# Designing a minibinder against a SUKH-4 immunity protein

The target is the SUKH-4 immunity protein of a Streptomyces toxin-antitoxin system.

Target sequence: MVIALDPADGKVYAFPEGDPLDAYVQLHRDVESLAYTLLAFQEFADACRSGADLDQLETHFKEKINSFDPIPFAAEESEWTRIIEEILEESWSA

Starting binder sequence: SISSEEMEELRKKIRKLTRALSSGEDPSDPEAIRAMRKFKELFEEIFEEIIEEDGGKFPHAREFMEQAMELLDELMEIIEFRQQQ

Modelled complex:
Amino acid sequence: MVIALDPADGKVYAFPEGDPLDAYVQLHRDVESLAYTLLAFQEFADACRSGADLDQLETHFKEKINSFDPIPFAAEESEWTRIIEEILEESWSA
Amino acid sequence: SISSEEMEELRKKIRKLTRALSSGEDPSDPEAIRAMRKFKELFEEIFEEIIEEDGGKFPHAREFMEQAMELLDELMEIIEFRQQQ
Repeated sequence: MVIALDPADGKVYAFPEGDPLDAYVQLHRDVESLAYTLLAFQEFADACRSGADLDQLETHFKEKINSFDPIPFAAEESEWTRIIEEILEESWSA
Repeated sequence: SISSEEMEELRKKIRKLTRALSSGEDPSDPEAIRAMRKFKELFEEIFEEIIEEDGGKFPHAREFMEQAMELLDELMEIIEFRQQQ
């Protein structure tokens, strides 16, 4: 998987693994959205380790990001959805 | 360890830099450039604390975070190139 910034429009794109190279999708509105999401992700991941309600944490994180940038979670198969599912699965196995 | 107020100020400066790049303006604000570097340093700390210390439990998240770091490096190169134009 590759993530790239297009300097001509300022948008952040993802190139999903296993797909044709021209099947890229927009992942973030811009770099500000990427930065905001990464900072919020720190809080989410830390809270998951604390044993809080995982469904509530997932919902809160998605709502927080969507209120700022609706693009990261717009597609069901987005990279952010995959990241969240991975974190939640491993948090339960601990 | 960054306070909520510091995070908001960092975000605003990154927003200014991002808007300049999207509009084709020169990213000439040295405070916005310093803010991007500080964010990259903070992100590296987050990566190490959450992803690296869990013994590879999160391979997809790790790959994403490595790609995000490379993107930030490329962004800084673009900014430096545009400042020389």

All structures and effects described here come from a computer model's prediction and rating of the interface, not from measurement.

Round 1. With the starting binder as the reference, what does Phe39Arg do in its second helix? Result: the substitution is computed to be strongly unfavorable and is dropped. Phe39 rests against Ala35, Leu38 and Leu39, a nonpolar patch on a target helix. With arginine there, the binder cannot be placed on the target with any confidence. The likely reason is that this patch offers nothing to compensate for burying a charge.

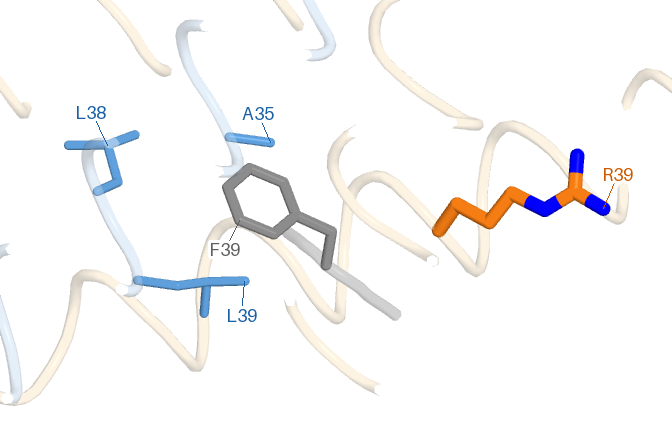
Phe39Arg laid onto the reference pose, with the old side chain gray, the new one orange, and target Ala35, Leu38 and Leu39 blue. Each close-up shows one of several predicted models, with close polar atoms joined by dashes; the text counts only contacts that most of the models share.

Round 2. What happens when Phe43Met, Ile50Val and Asp54Asn are made together in the binder's second helix? Result: the set is computed to be neutral, and the reference stays. Met43 still touches target Leu38, and Val50 still meets target Phe41 and Ala45, so both nonpolar replacements fill the old roles. Asn54 gives up the salt bridge to target Arg49, which suggests that this charge pair is dispensable, at least in this combination.

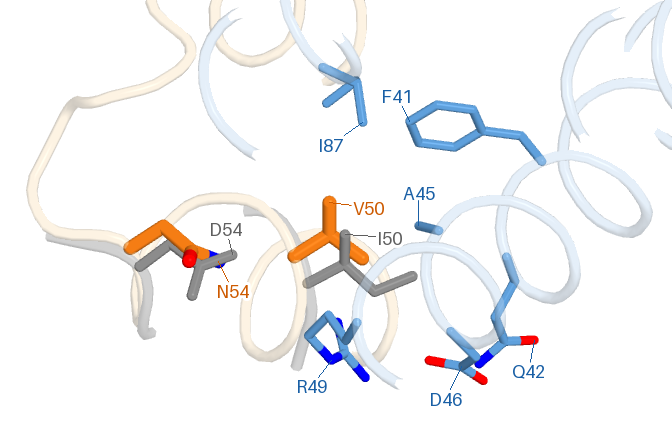
Ile50Val and Asp54Asn, shown with target residues including Phe41, Ala45 and Arg49.

Round 3. How does the binder respond to Ile46Leu and Glu49Asp in its second helix, plus Arg82Phe in its third? Result: these are expected to make little difference and are not kept. Leu46 lies against target Gln42 as isoleucine did. Binder position 49 only grazes the target with either acid, and position 82 makes no lasting contact before or after, so little of the interface is altered.

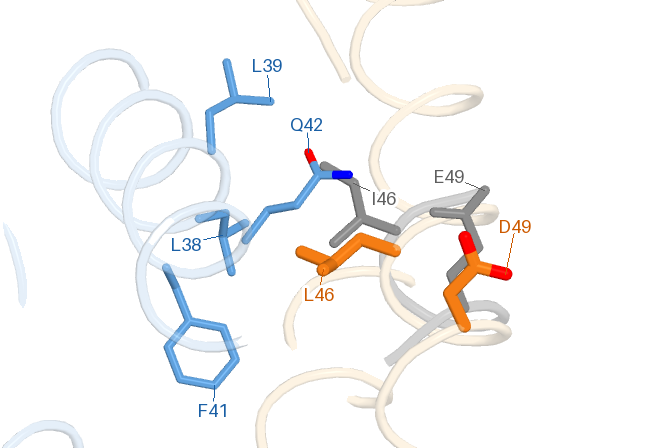
Ile46Leu and Glu49Asp, with target Leu38, Leu39, Phe41 and Gln42.

Round 4. What is the effect of Met7Lys in the binder's first helix? Result: it is computed to be favorable, and this variant becomes the reference. Methionine touched only target Leu39. Lysine preserves that contact while adding a hydrogen bond to target Gln42 and a salt bridge to target Glu43. A side chain with a nonpolar stem and a polar tip probably suits this boundary between greasy and polar surface, though the gain need not come from the charge itself.

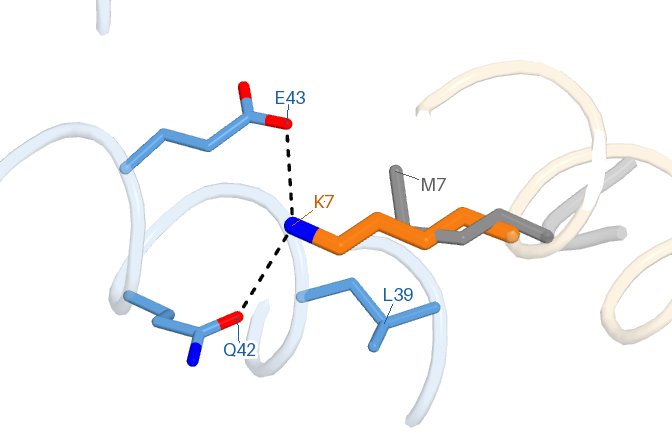
Met7Lys beside target Leu39, Gln42 and Glu43.

Round 5. Does Glu63Asn, in the binder's third helix, change anything? Result: it is expected neither to help nor to hurt, so Glu63 stays. Both side chains hydrogen bond to the backbone of target Met1, a job that needs no negative charge. Elsewhere, the salt bridge from binder Asp54 to target Arg49 disappears, again without an evident cost.

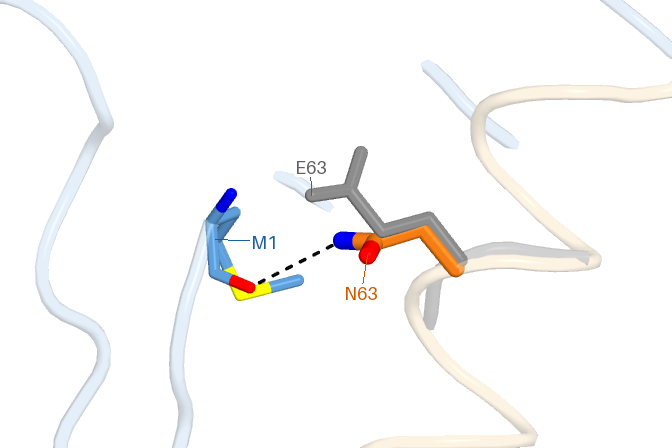
Glu63Asn next to target Met1.

Round 6. What follows from Ile50Asn in the binder's second helix? Result: the computed effect is neutral, leaving the reference unchanged. Isoleucine lay against target Phe41, Gln42 and Ala45. Asparagine keeps only Ala45 of these but hydrogen bonds to target Arg49, while binder Ile46 picks up the contact with Phe41. The new interactions may roughly repay the lost packing.

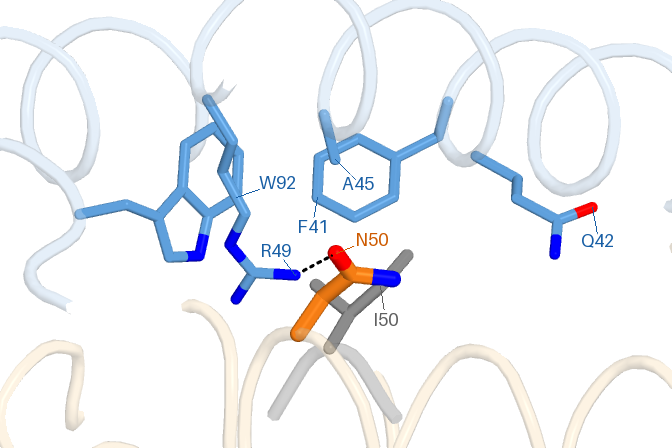
Ile50Asn among target Phe41, Gln42, Ala45, Arg49 and Trp92.

Round 7. How does Arg11Leu fare in the binder's first helix? Result: it is expected to help, and it joins Lys7 in the reference. Arginine formed a salt bridge with target Glu32 and lay against target Tyr36 and Phe68. Leucine keeps Tyr36 and settles onto target Ala35 and Leu39, part of the patch that binder Phe39 covers. Extending that nonpolar cluster appears to be worth more than the salt bridge, even though binder Lys7 also loses its hydrogen bond to target Gln42.

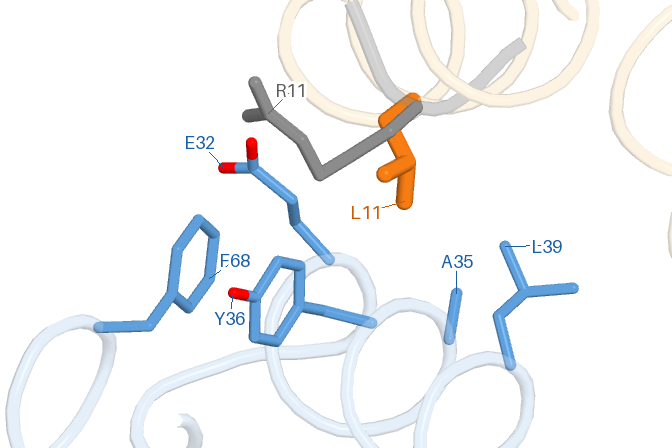
Arg11Leu with target Glu32, Ala35, Tyr36, Leu39 and Phe68.

Round 8. What do Glu63Trp, Met65Tyr and Ala68Ile do together in the binder's third helix? Result: the combination is computed to be unfavorable and is set aside. Trp63 retains the hydrogen bond to the backbone of target Met1, and Ile68 gains packing against target Ile3 and Leu34. However, Tyr65 loses methionine's contacts with target Leu38 and Phe41, and binder Phe64 parts from target Met1, Leu27 and Leu34. Three larger side chains may disturb how this helix sits, but the blame cannot be assigned to one.

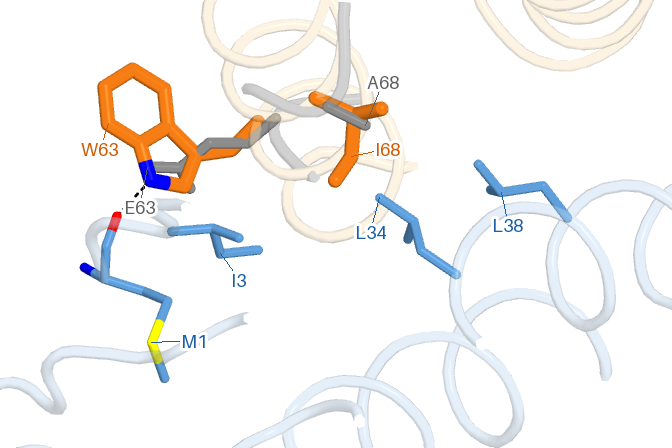
Ala68Ile and Glu63Trp, with target Met1, Ile3, Leu34 and Leu38.

Round 9. What comes of Thr18Asp in the binder's first helix? Result: it is computed to be about neutral, and the reference keeps threonine. Thr18 touches target Asp30 and hydrogen bonds to the backbone of target Glu32. Aspartate bonds to the backbone of target Val31 instead, but also brings its negative charge close to Asp30 and Glu32. Attraction to the backbone and repulsion from those acids may cancel.

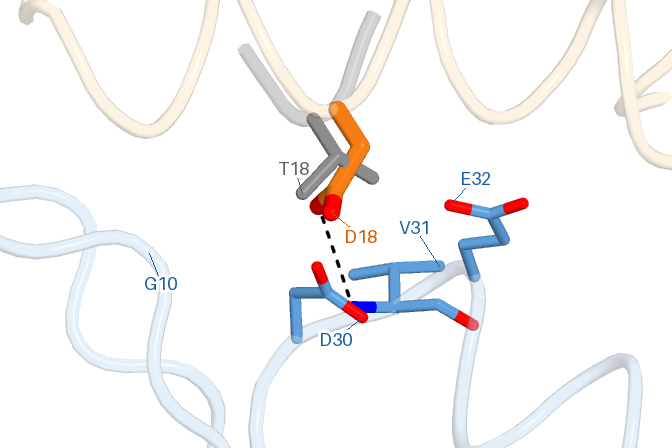
Thr18Asp near target Gly10, Asp30, Val31 and Glu32.

Round 10. What if Lys7Arg and Leu11Val in the binder's first helix are combined with Leu42Glu in its second? Result: the trio is expected to hurt badly, and none is carried forward. Arg7 holds the salt bridge to target Glu43, and Val11 touches target Glu32, Tyr36 and Phe68 but no longer Ala35. Glu42 finds no stable partner. All three original residues touched target Leu39 and none of their replacements does, so uncovering that leucine is a plausible shared cause.

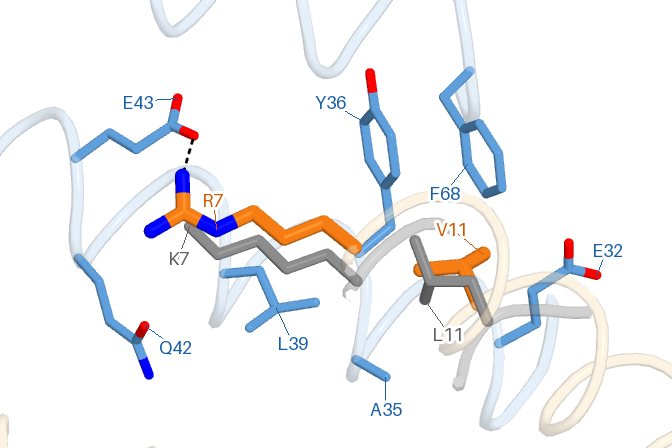
Leu11Val and Lys7Arg, with target residues including Ala35, Tyr36, Leu39 and Glu43.

Round 11. How does the binder's third helix take Phe64Met? Result: no appreciable change is expected, and Phe64 remains. The ring sits among target Met1, Ile3, Leu27, Leu34, Glu79, Trp80 and Ile83, and methionine reaches all of these except Leu34. This pocket seems to accept a large nonpolar side chain whether or not it is aromatic.

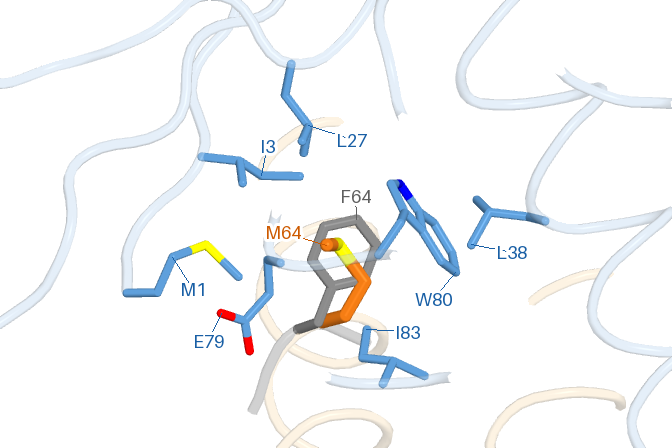
Phe64Met amid target residues including Ile3, Leu27, Trp80 and Ile83.

Round 12. What happens when Thr18Asp in the binder's first helix comes with Ala68Val and Leu75Ile in its third? Result: together they are computed to be favorable, and all three enter the reference. Asp18 now hydrogen bonds to the backbones of both target Val31 and Glu32, despite the nearby acids. Val68 only brushes target Ile3 and Leu38, and Ile75 keeps leucine's contacts with target Leu5 and Val31. Since Thr18Asp alone was neutral, the gain seems to need at least one of the other substitutions, perhaps through a small adjustment in how the helices sit.

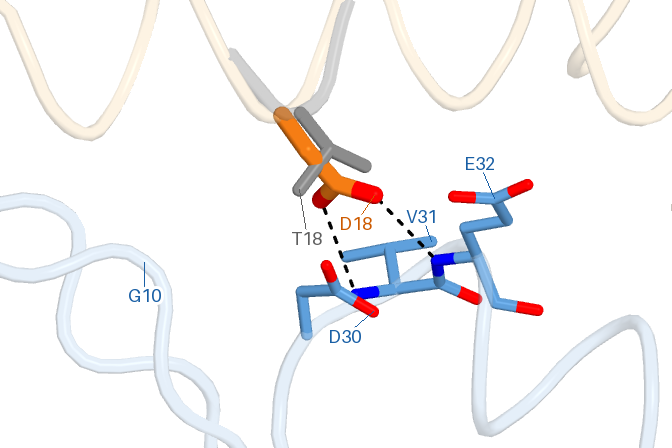
Thr18Asp in the triple variant, with target Gly10, Asp30, Val31 and Glu32.

Round 13. What is the joint effect of Phe39Met and Ile46Phe in the binder's second helix and Glu63Arg in its third? Result: the variant is computed to be level with the reference and is not adopted. Met39 covers target Ala35, Leu38 and Leu39 just as phenylalanine did. Phe46 adds target Phe41 and Ala45 to the existing Gln42 contact, while position 63 stays at the fringe. Set beside round 1, this suggests that position 39 depends more on nonpolar character than on a ring, although the accompanying changes could mask a cost.

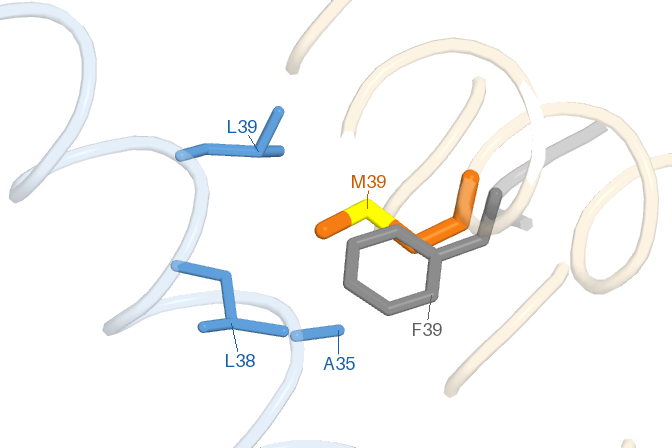
Phe39Met against target Ala35, Leu38 and Leu39.

Round 14. What does Leu71Trp do in the binder's third helix? Result: it is computed to be highly unfavorable, so leucine stays. Leu71 lies on Ala4 and Leu5 of a target strand, whereas tryptophan leaves Ala4 and reaches target Val31 and Leu34. Binder Asp18 loses both hydrogen bonds to the target backbone, and binder Met36 loses its contact with Val31. The bulky ring probably crowds this corner and displaces its neighbors.

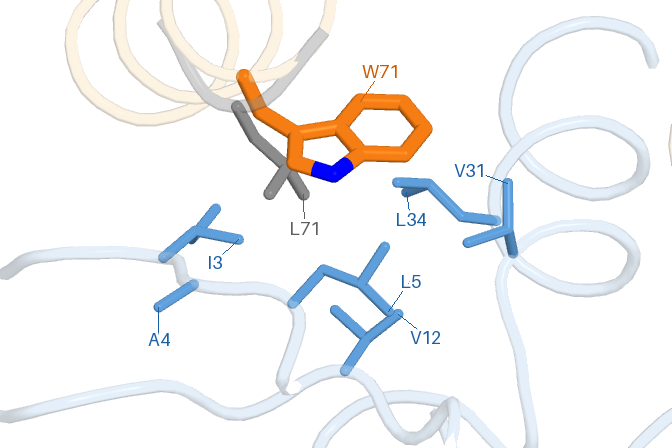
Leu71Trp with target residues including Ala4, Leu5, Val31 and Leu34.

Round 15. Does Lys7Gln in the binder's first helix make a difference? Result: the expected effect is negligible, and Lys7 is retained. Glutamine still lies against target Leu39 but lacks the salt bridge to target Glu43. A positive charge therefore looks optional here, though a new salt bridge between binder Glu49 and target Arg49 may offer some compensation.

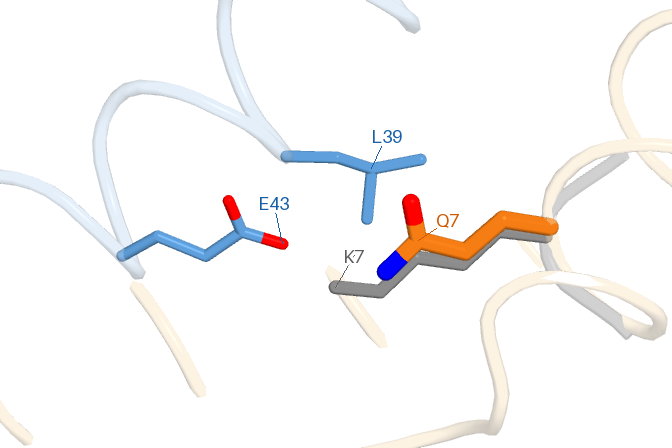
Lys7Gln beside target Leu39 and Glu43.

Round 16. What about Lys57Gly, in the loop between the binder's second and third helices? Result: it is computed to be neutral, and the reference stands. Lysine only skims target Glu90 and Ala94, and glycine is similarly detached, so there seems to be little to lose. Nearby, binder His60 trades its contacts with target Glu79 and Ile83 for packing against target Glu86.

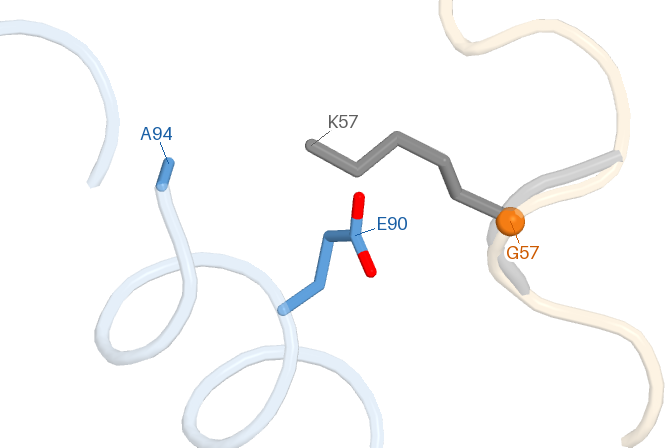
Lys57Gly with target Glu90 and Ala94.

Round 17. How does Met36Glu play out in the binder's second helix? Result: this substitution is expected to hurt and is discarded. Methionine rests on target Val31, while glutamate makes no persistent contact, and binder Asp18 loses its hydrogen bond to the backbone of target Glu32. Removing nonpolar cover from Val31 is a likely cause, and another negative charge near this acidic stretch may add to it.

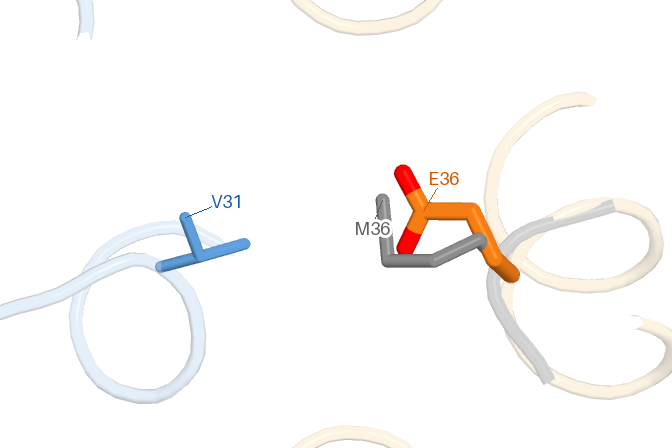
Met36Glu next to target Val31.

Round 18. What does Ala61Met bring near the start of the binder's third helix? Result: it is expected to leave things much as they are, and alanine is kept. Methionine preserves the contact with target Ile83 and the backbone hydrogen bond to target Glu86, and also reaches target Phe41. Meanwhile binder Ile50 loses target Gln42 and Ala45, so the packing may simply be redistributed.

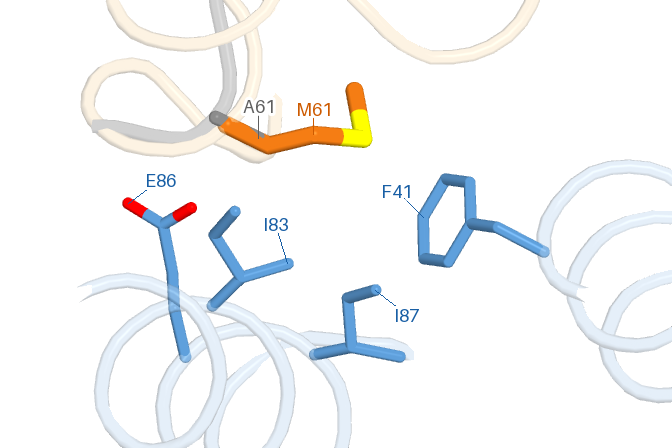
Ala61Met among target Phe41, Ile83, Glu86 and Ile87.

The best design overall is the reference set in round 12, carrying Met7Lys, Arg11Leu, Thr18Asp, Ala68Val and Leu75Ile. It is computed to be far more favorable than the starting binder, and its interface is predicted with confidence.

Final binder sequence: SISSEEKEELLKKIRKLDRALSSGEDPSDPEAIRAMRKFKELFEEIFEEIIEEDGGKFPHAREFMEQVMELLDEIMEIIEFRQQQ

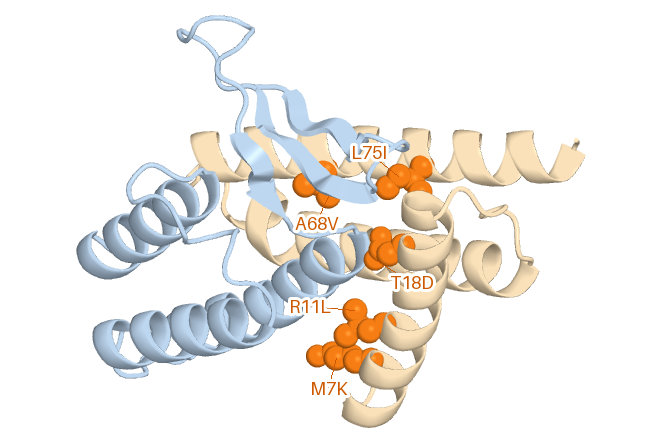
The whole final complex, with the target pale blue, the binder pale orange, and side chains that differ from the start as orange spheres.

For this target, the predictions chiefly favor nonpolar cover over its Ala35, Leu38 and Leu39, supplied by binder Leu11, Phe39, Phe43 and Met65. Leucine is preferred to arginine at position 11, and methionine is tolerated at 39 and 43 in the combinations tried. Binder position 64 fills the pocket around target Ile3, Trp80 and Ile83 with either phenylalanine or methionine. Around target Leu5 and Val31, the favored arrangement has medium-sized nonpolar residues, binder Met36, Leu71 and Ile75, with Asp18 bonding to the target backbone. That aspartate shows a benefit only in company with Val68 and Ile75.

At the rim, the predictions favor a long side chain with a polar tip, lysine or glutamine, at binder position 7, and they tolerate the single substitutions tried at 50, 57, 61 and 63. They argue against arginine at 39, glutamate at 36, tryptophan at 71, enlarging 63, 65 and 68 all at once, and combinations that uncover target Leu39. Throughout, well-fitted nonpolar packing appears to matter more to predicted binding than any of the salt bridges that were removed.